The target is the sn-1-specific diacylglycerol lipase ABHD11: MNKFLKCCSGLISFNGKNRTILFSFQRFQHISSTSAVTLVEDVYNPRKGMADPERCLIISHGLFGTRTNWRSLAKAFSERAKIKVVTVDMRNHGNSPYTTSMTYFDMASDLIRTIEKHSMPKTILMGHSMGGKASMLVALEKM

The starting binder, a nanobody numbered sequentially along its chain: QVQLQESGGGLVQPGGSLRLSCAASGTTFSYNSLGWYRQAPGKERELVASIDSEDNPQYAESVEGRFTISRDNVKNTLYLQMNSLKPEDTAMYYCRDYKNESWGQGTQVTVSS

Predicted starting complex, target first:
Amino acid sequence: MNKFLKCCSGLISFNGKNRTILFSFQRFQHISSTSAVTLVEDVYNPRKGMADPERCLIISHGLFGTRTNWRSLAKAFSERAKIKVVTVDMRNHGNSPYTTSMTYFDMASDLIRTIEKHSMPKTILMGHSMGGKASMLVALEKM
Amino acid sequence: QVQLQESGGGLVQPGGSLRLSCAASGTTFSYNSLGWYRQAPGKERELVASIDSEDNPQYAESVEGRFTISRDNVKNTLYLQMNSLKPEDTAMYYCRDYKNESWGQGTQVTVSS
């Protein structure tokens, strides 16, 4: 059974009801970073002391946004939690590559490449709207 | 199976220098976040230095300016150059590969006259 069917079944079970909620048998393609684009990012570390080398927070903006939407929050998170925080320009936004395709699978693959670039065991994904949906797809693939 | 083996520890006088090495097998260190930890008797293991996937280092305040973390991707080896050693640097030193969540067995550093 592919990962999407397992994840969809899990979501239905989470609600505790298996009624007529859209039960899709559509195969969910495995998300890979091989066709991804490299996203432009800003990296924030604590000004004082060391960042926890095991954790990274990646923040994705919503539609029409850029990584600067999160600048102040990223700085605050990094300083208070003592972790590396990364804000990205999603594809077709800001200074990241512009392509003809921008599906949520495309954006999830871009985020997977970003996760792999930073090589940390405890990656936290945060996203607003569009970025949130892309982040959820990454989380479902990594389950 | 990832295996990490530290070496280069020993007995050294205050003010002396040592270079610790951590050789890896079963993984490639390229782009891994890596760290050196130490544990003195009766104390908790503490982070001494780390290096991220882009080779940006961080240091504990107690060692900054004296210790240098680096890696050699050709030799698949992490290093800790320790200069101006002090008795309070006496500890078992451990290599950490964050990606693989792996520890080495440790190498003892003793700074004593």

Every structure and binding outcome here was computed rather than measured.

## Round 1

Predicted binding under L to V at position 34, Q to S at position 58 and Y to F at position 98 was impaired. Binder Y98 had rested against target P53, E54 and P121, and binder Q58 against target M50 and A51. The variant could not be placed reliably, leaving the cause open.

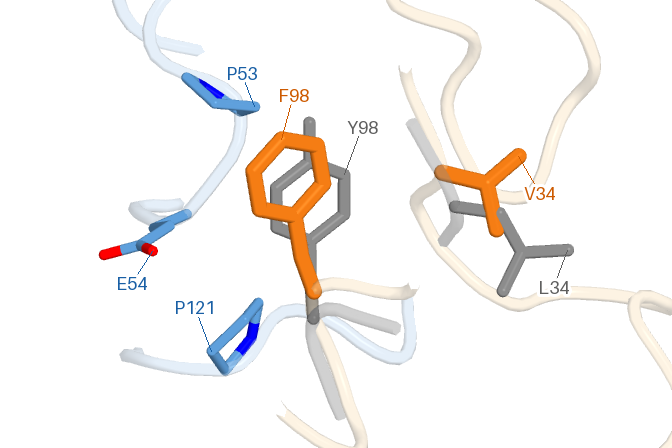
Y to F at position 98 and L to V at position 34, old side chains gray and new orange, with target P53, E54 and P121 in blue. Only one of the repeated predictions is pictured each time, with dashes for its possible hydrogen bonds; some don't hold up in repeat predictions, and the text doesn't count them.

## Round 2

With T to D at position 28, P to T at position 57 and Y to F at position 98 in place, predicted binding fell. Binder T28 and P57 had made no lasting target contact, and no trustworthy complex emerged to explain the drop.

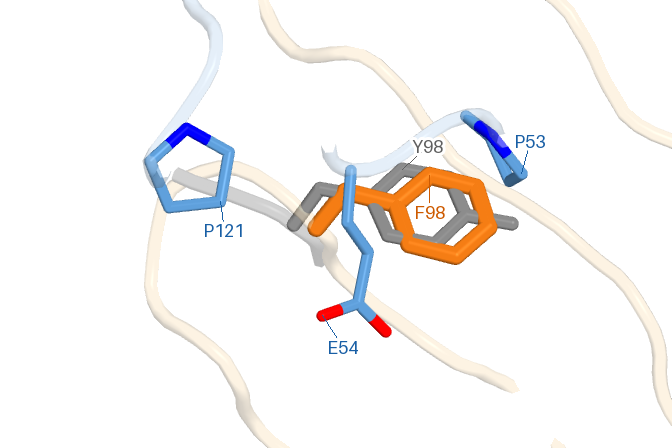
Y to F at position 98, with target P53, E54 and P121.

## Round 3

Following E to Q at position 54, Q to S at position 58 and Y to F at position 98, the target was expected to be bound worse than by the incumbent, still the starting design. Binder position 54 gave up its salt bridge to target K117 and merely grazed target K84. New hydrogen bonds from binder S58 and S33 to the target backbone apparently did not compensate.

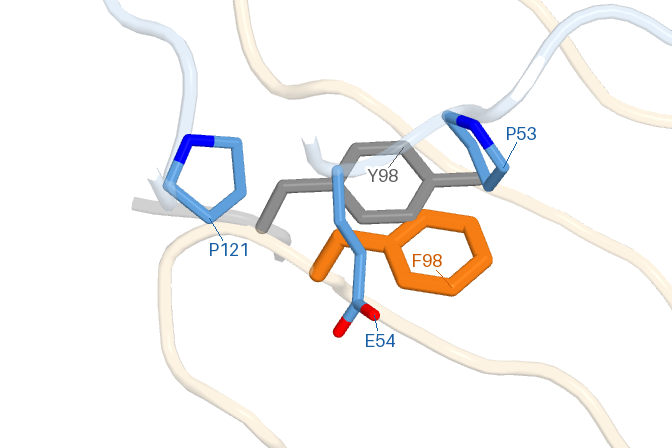
Y to F at position 98, beside target P53, E54 and P121.

## Round 4

Introduced together, N to T at position 56, Q to S at position 58 and Y to F at position 98 were a predicted improvement, giving a new incumbent. Binder S58 traded glutamine's packing for hydrogen bonds to the backbone of both target G49 and A51, as might suit a short hydroxyl beside a loop. Binder F98 kept tyrosine's packing partners, and binder T56 brushed target N45.

Round 3 shared two of these mutations and also lost the bridge to target K117, so the difference lay in gaining T56, keeping the binder's E54, or both.

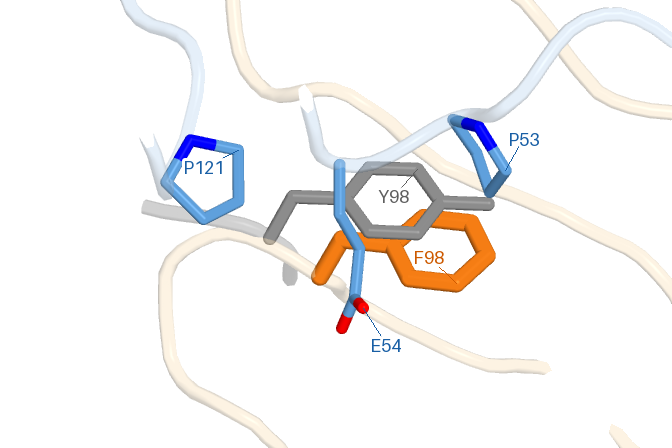
Y to F at position 98, with target P53, E54 and P121.

## Round 5

Modelled binding under S to V at position 33, P to T at position 57 and K to N at position 99 was improved, and all three were carried forward. Binder position 33 exchanged a hydrogen bond to the backbone of target P53 for packing against target P53, M120 and P121, a nonpolar patch that plausibly suits valine. Where lysine had hardly engaged, binder N99 hydrogen-bonded to the backbone of target S119 and leaned on target P121. Position 57 stayed off the interface, though no mutation was tested alone.

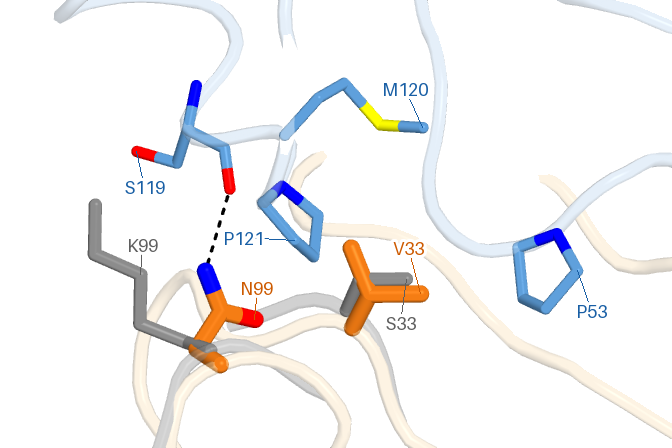
S to V at position 33 and K to N at position 99, with target P53, S119, M120 and P121.

## Round 6

With S to G at position 50, E to Y at position 54 and Y to I at position 59 in place, computed binding fell. Binder Y54 hydrogen-bonded to target E41 and H118, but lacked the salt bridge that glutamate by then made with target K84. Binder S58 also lost its bond to target G49. Either loss may have outweighed the added packing.

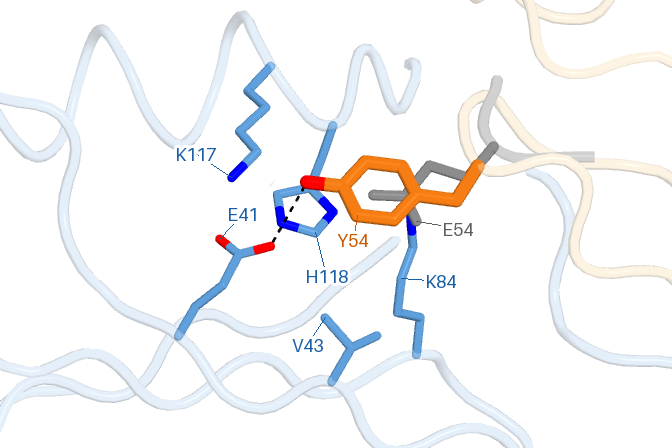
E to Y at position 54, with target E41, K84, K117 and H118.

## Round 7

Following S to A at position 53, E to Q at position 54 and E to K at position 101, the target was predicted to be bound better, and this variant became the incumbent. Binder Q54 hydrogen-bonded to target K84, H118 and the backbone of K117, its neutral amide perhaps also relieving repulsion from target E41. Binder A53 gave up serine's hydrogen bond, and K101 made no steady contact. The same glutamine had featured in round 3's setback, so its value probably depended on its surroundings.

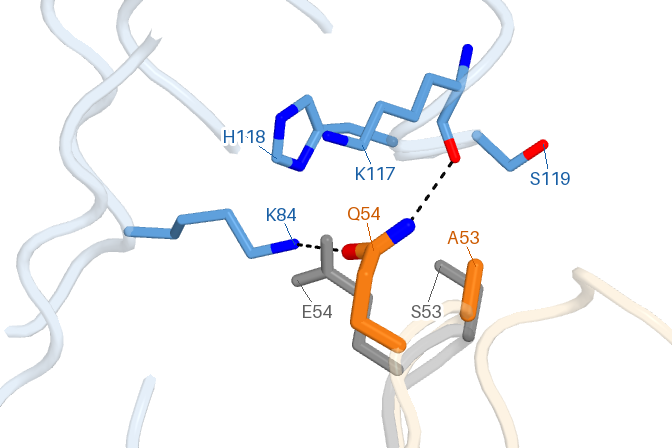
E to Q at position 54 and S to A at position 53, with target K84, K117, H118 and S119.

## Round 8

Introduced into this binder, Y to S at position 31, S to L at position 58 and F to Y at position 98 were a large predicted setback. Binder L58 lay against target N45, M50 and A51, but had no hydroxyl to bond with the backbone there. Binder V33 and N99 also slipped off target P121, which may have added to the cost.

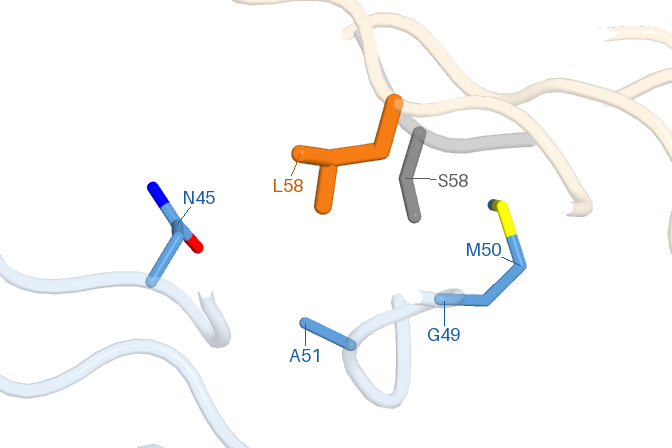
S to L at position 58, with target N45, G49, M50 and A51.

## Round 9

Predicted binding under D to P at position 52, Y to N at position 59 and F to W at position 98 was severely impaired. No reliable complex was obtained. Proline cannot reproduce the salt bridge from binder D52 to target K84, and tryptophan may have been too bulky, but both explanations are inferences.

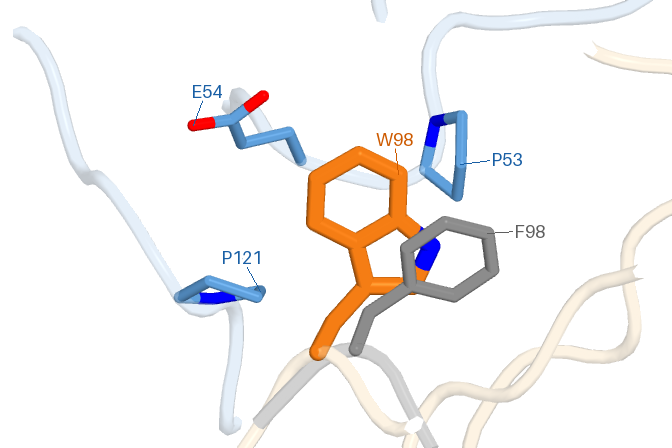
F to W at position 98, with target P53, E54 and P121.

## Round 10

With S to R at position 58, F to L at position 98 and N to F at position 99 in place, expected binding fell sharply. The binder's placement became uncertain, possibly because two side chains that had hydrogen-bonded to the target backbone disappeared at once.

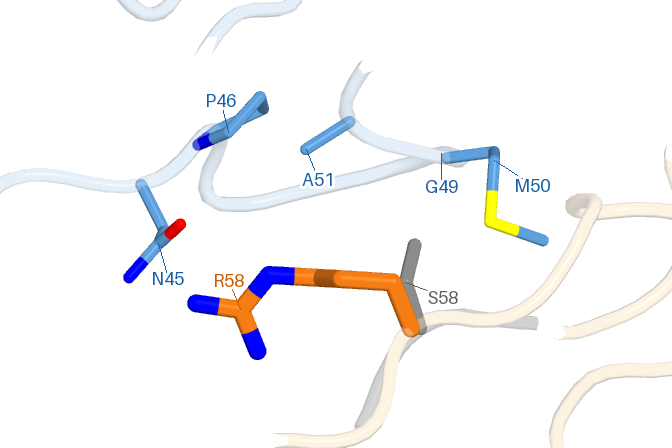
S to R at position 58, with target N45, G49, M50 and A51.

## Round 11

Following F to I at position 29, T to P at position 57 and N to F at position 99, the target was predicted to be bound worse than by the incumbent. Binder F99 only skimmed target S119 and P121, losing asparagine's hydrogen bond and packing. That seems the likeliest cause, since the other two positions had no steady contacts before or after.

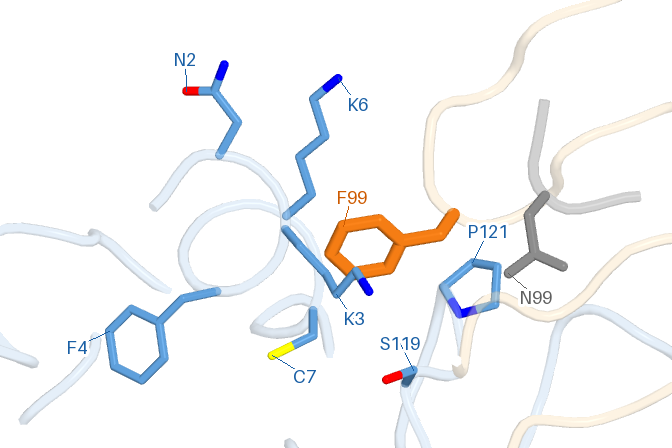
N to F at position 99, with target residues including S119 and P121.

## Round 12

Introduced together, Y to R at position 31, F to Y at position 98 and N to I at position 99 were a setback for modelled binding. Binder Y98 and I99 preserved the packing, but positions 31 and 99 both lost their hydrogen bonds to target S119. This suggests that the loop needs polar partners as well.

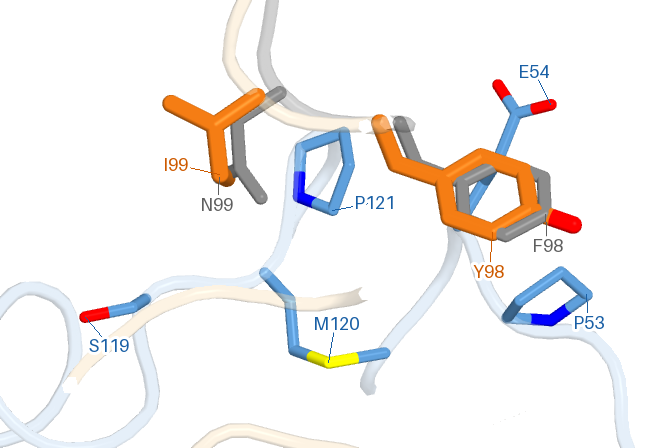
F to Y at position 98 and N to I at position 99, with target P53, E54, S119 and P121.

## Round 13

Computed binding under Y to N at position 31, V to M at position 33 and A to Q at position 53 was greatly impaired. Binder M33 kept target P53 but lost M120 and P121. Binder Q53 gained bonds to the backbone of target H118 and S119, while binder Q54 lost its hold on target K117 and H118, hinting that the two glutamines competed.

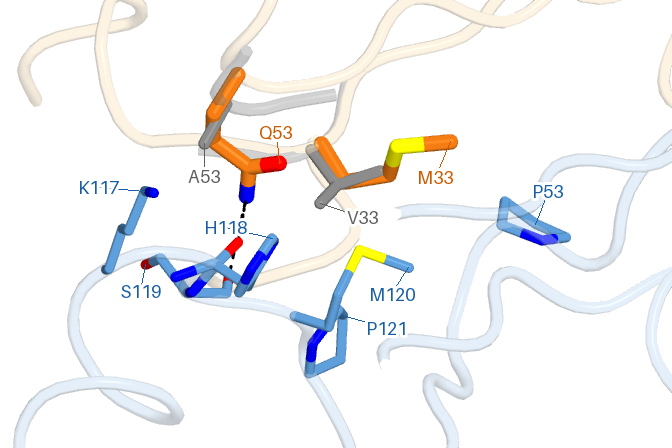
V to M at position 33 and A to Q at position 53, with target P53 and K117 through P121.

## Round 14

With S to T at position 50, S to V at position 58 and Y to F at position 59 in place, predicted binding fell steeply. Binder T50 and V58 both nestled against target M50, but the bonds to the backbone of target G49 and A51 vanished. As in round 8, nonpolar contact seemed a poor substitute.

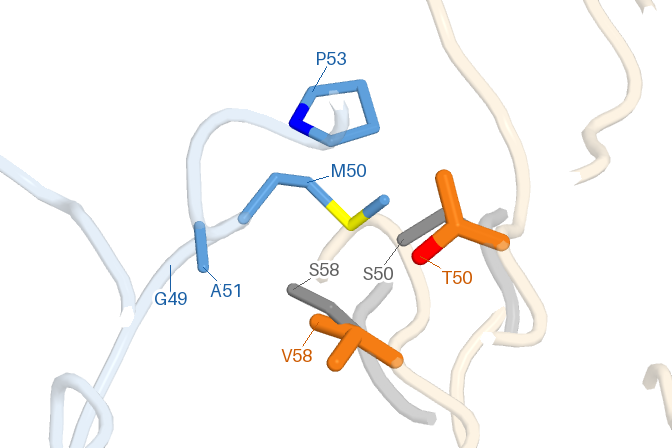
S to V at position 58 and S to T at position 50, with target G49, M50, A51 and P53.

## Round 15

Following S to E at position 50, D to N at position 52 and N to S at position 99, the target was expected to be bound far worse than by the incumbent. Without a dependable pose, the cause stayed unclear. Removing the charge that paired with target K84 is one candidate, as in round 9.

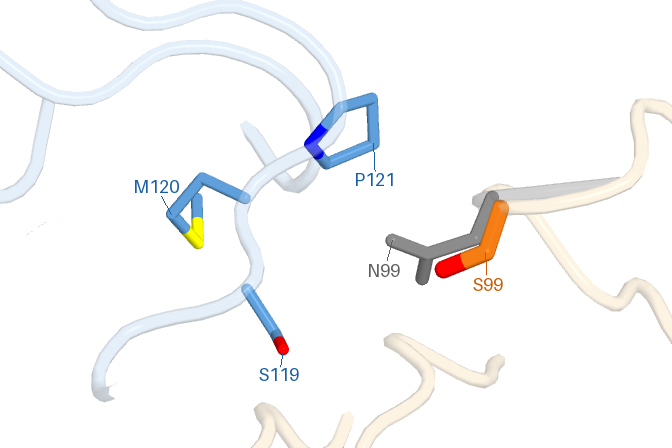
N to S at position 99, laid onto the incumbent's pose, with target S119, M120 and P121.

## Round 16

Introduced into the incumbent, V to Q at position 33, T to I at position 56 and F to A at position 98 were a major setback for predicted binding. Binder Q33 lost target P53, and the small A98 scarcely reached it, probably leaving that proline poorly covered. Binder Q54 also lost its bonds to target K84 and H118.

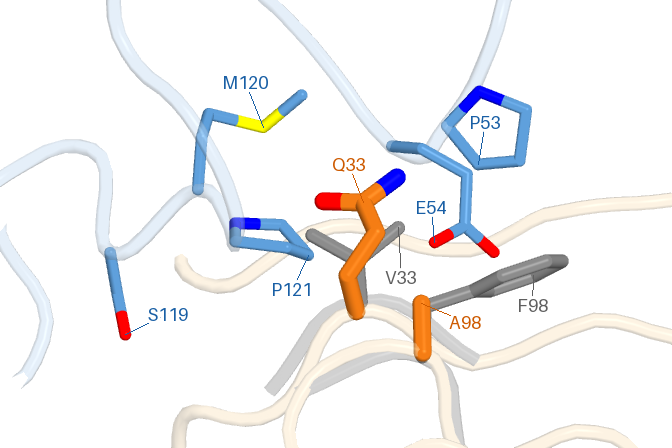
V to Q at position 33 and F to A at position 98, with target P53, E54, M120 and P121.

## What the predictions favor

The best design came from round 7, combining the mutations of rounds 4, 5 and 7, and was predicted to bind far better than the start: QVQLQESGGGLVQPGGSLRLSCAASGTTFSYNVLGWYRQAPGKERELVASIDAQDTTSYAESVEGRFTISRDNVKNTLYLQMNSLKPEDTAMYYCRDFNNKSWGQGTQVTVSS

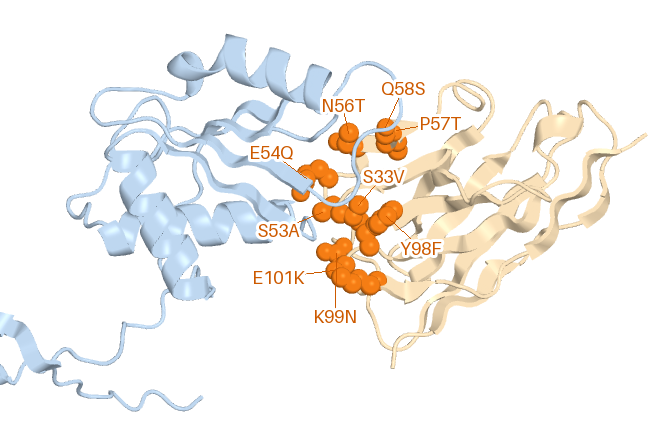
The final complex, target pale blue and binder pale orange, with side chains that differ from the start as orange spheres.

The predictions favor nonpolar cover for target P53 and the nearby M50, M120 and P121, supplied by the binder's compact V33, framework L47 and aromatic F98. Around that core they favor short polar side chains that reach the target's loop backbone: binder S58 for target G49 and A51, and binder N99, helped by the backbone of position 31, for target S119. Target K84 was best served by an acidic binder D52 and a neutral Q54, which also engaged target K117 and H118 when position 53 stayed small.

They disfavor hydrophobic or bulky residues at binder positions 58 and 99, losing the charge at 52, longer side chains at 33 and 53, and removing the ring at 98. A salt bridge from binder R96 to target E54 seemed dispensable, disappearing in one improvement and returning in several large setbacks. Because mutations always came in groups, each of these preferences remains an inference.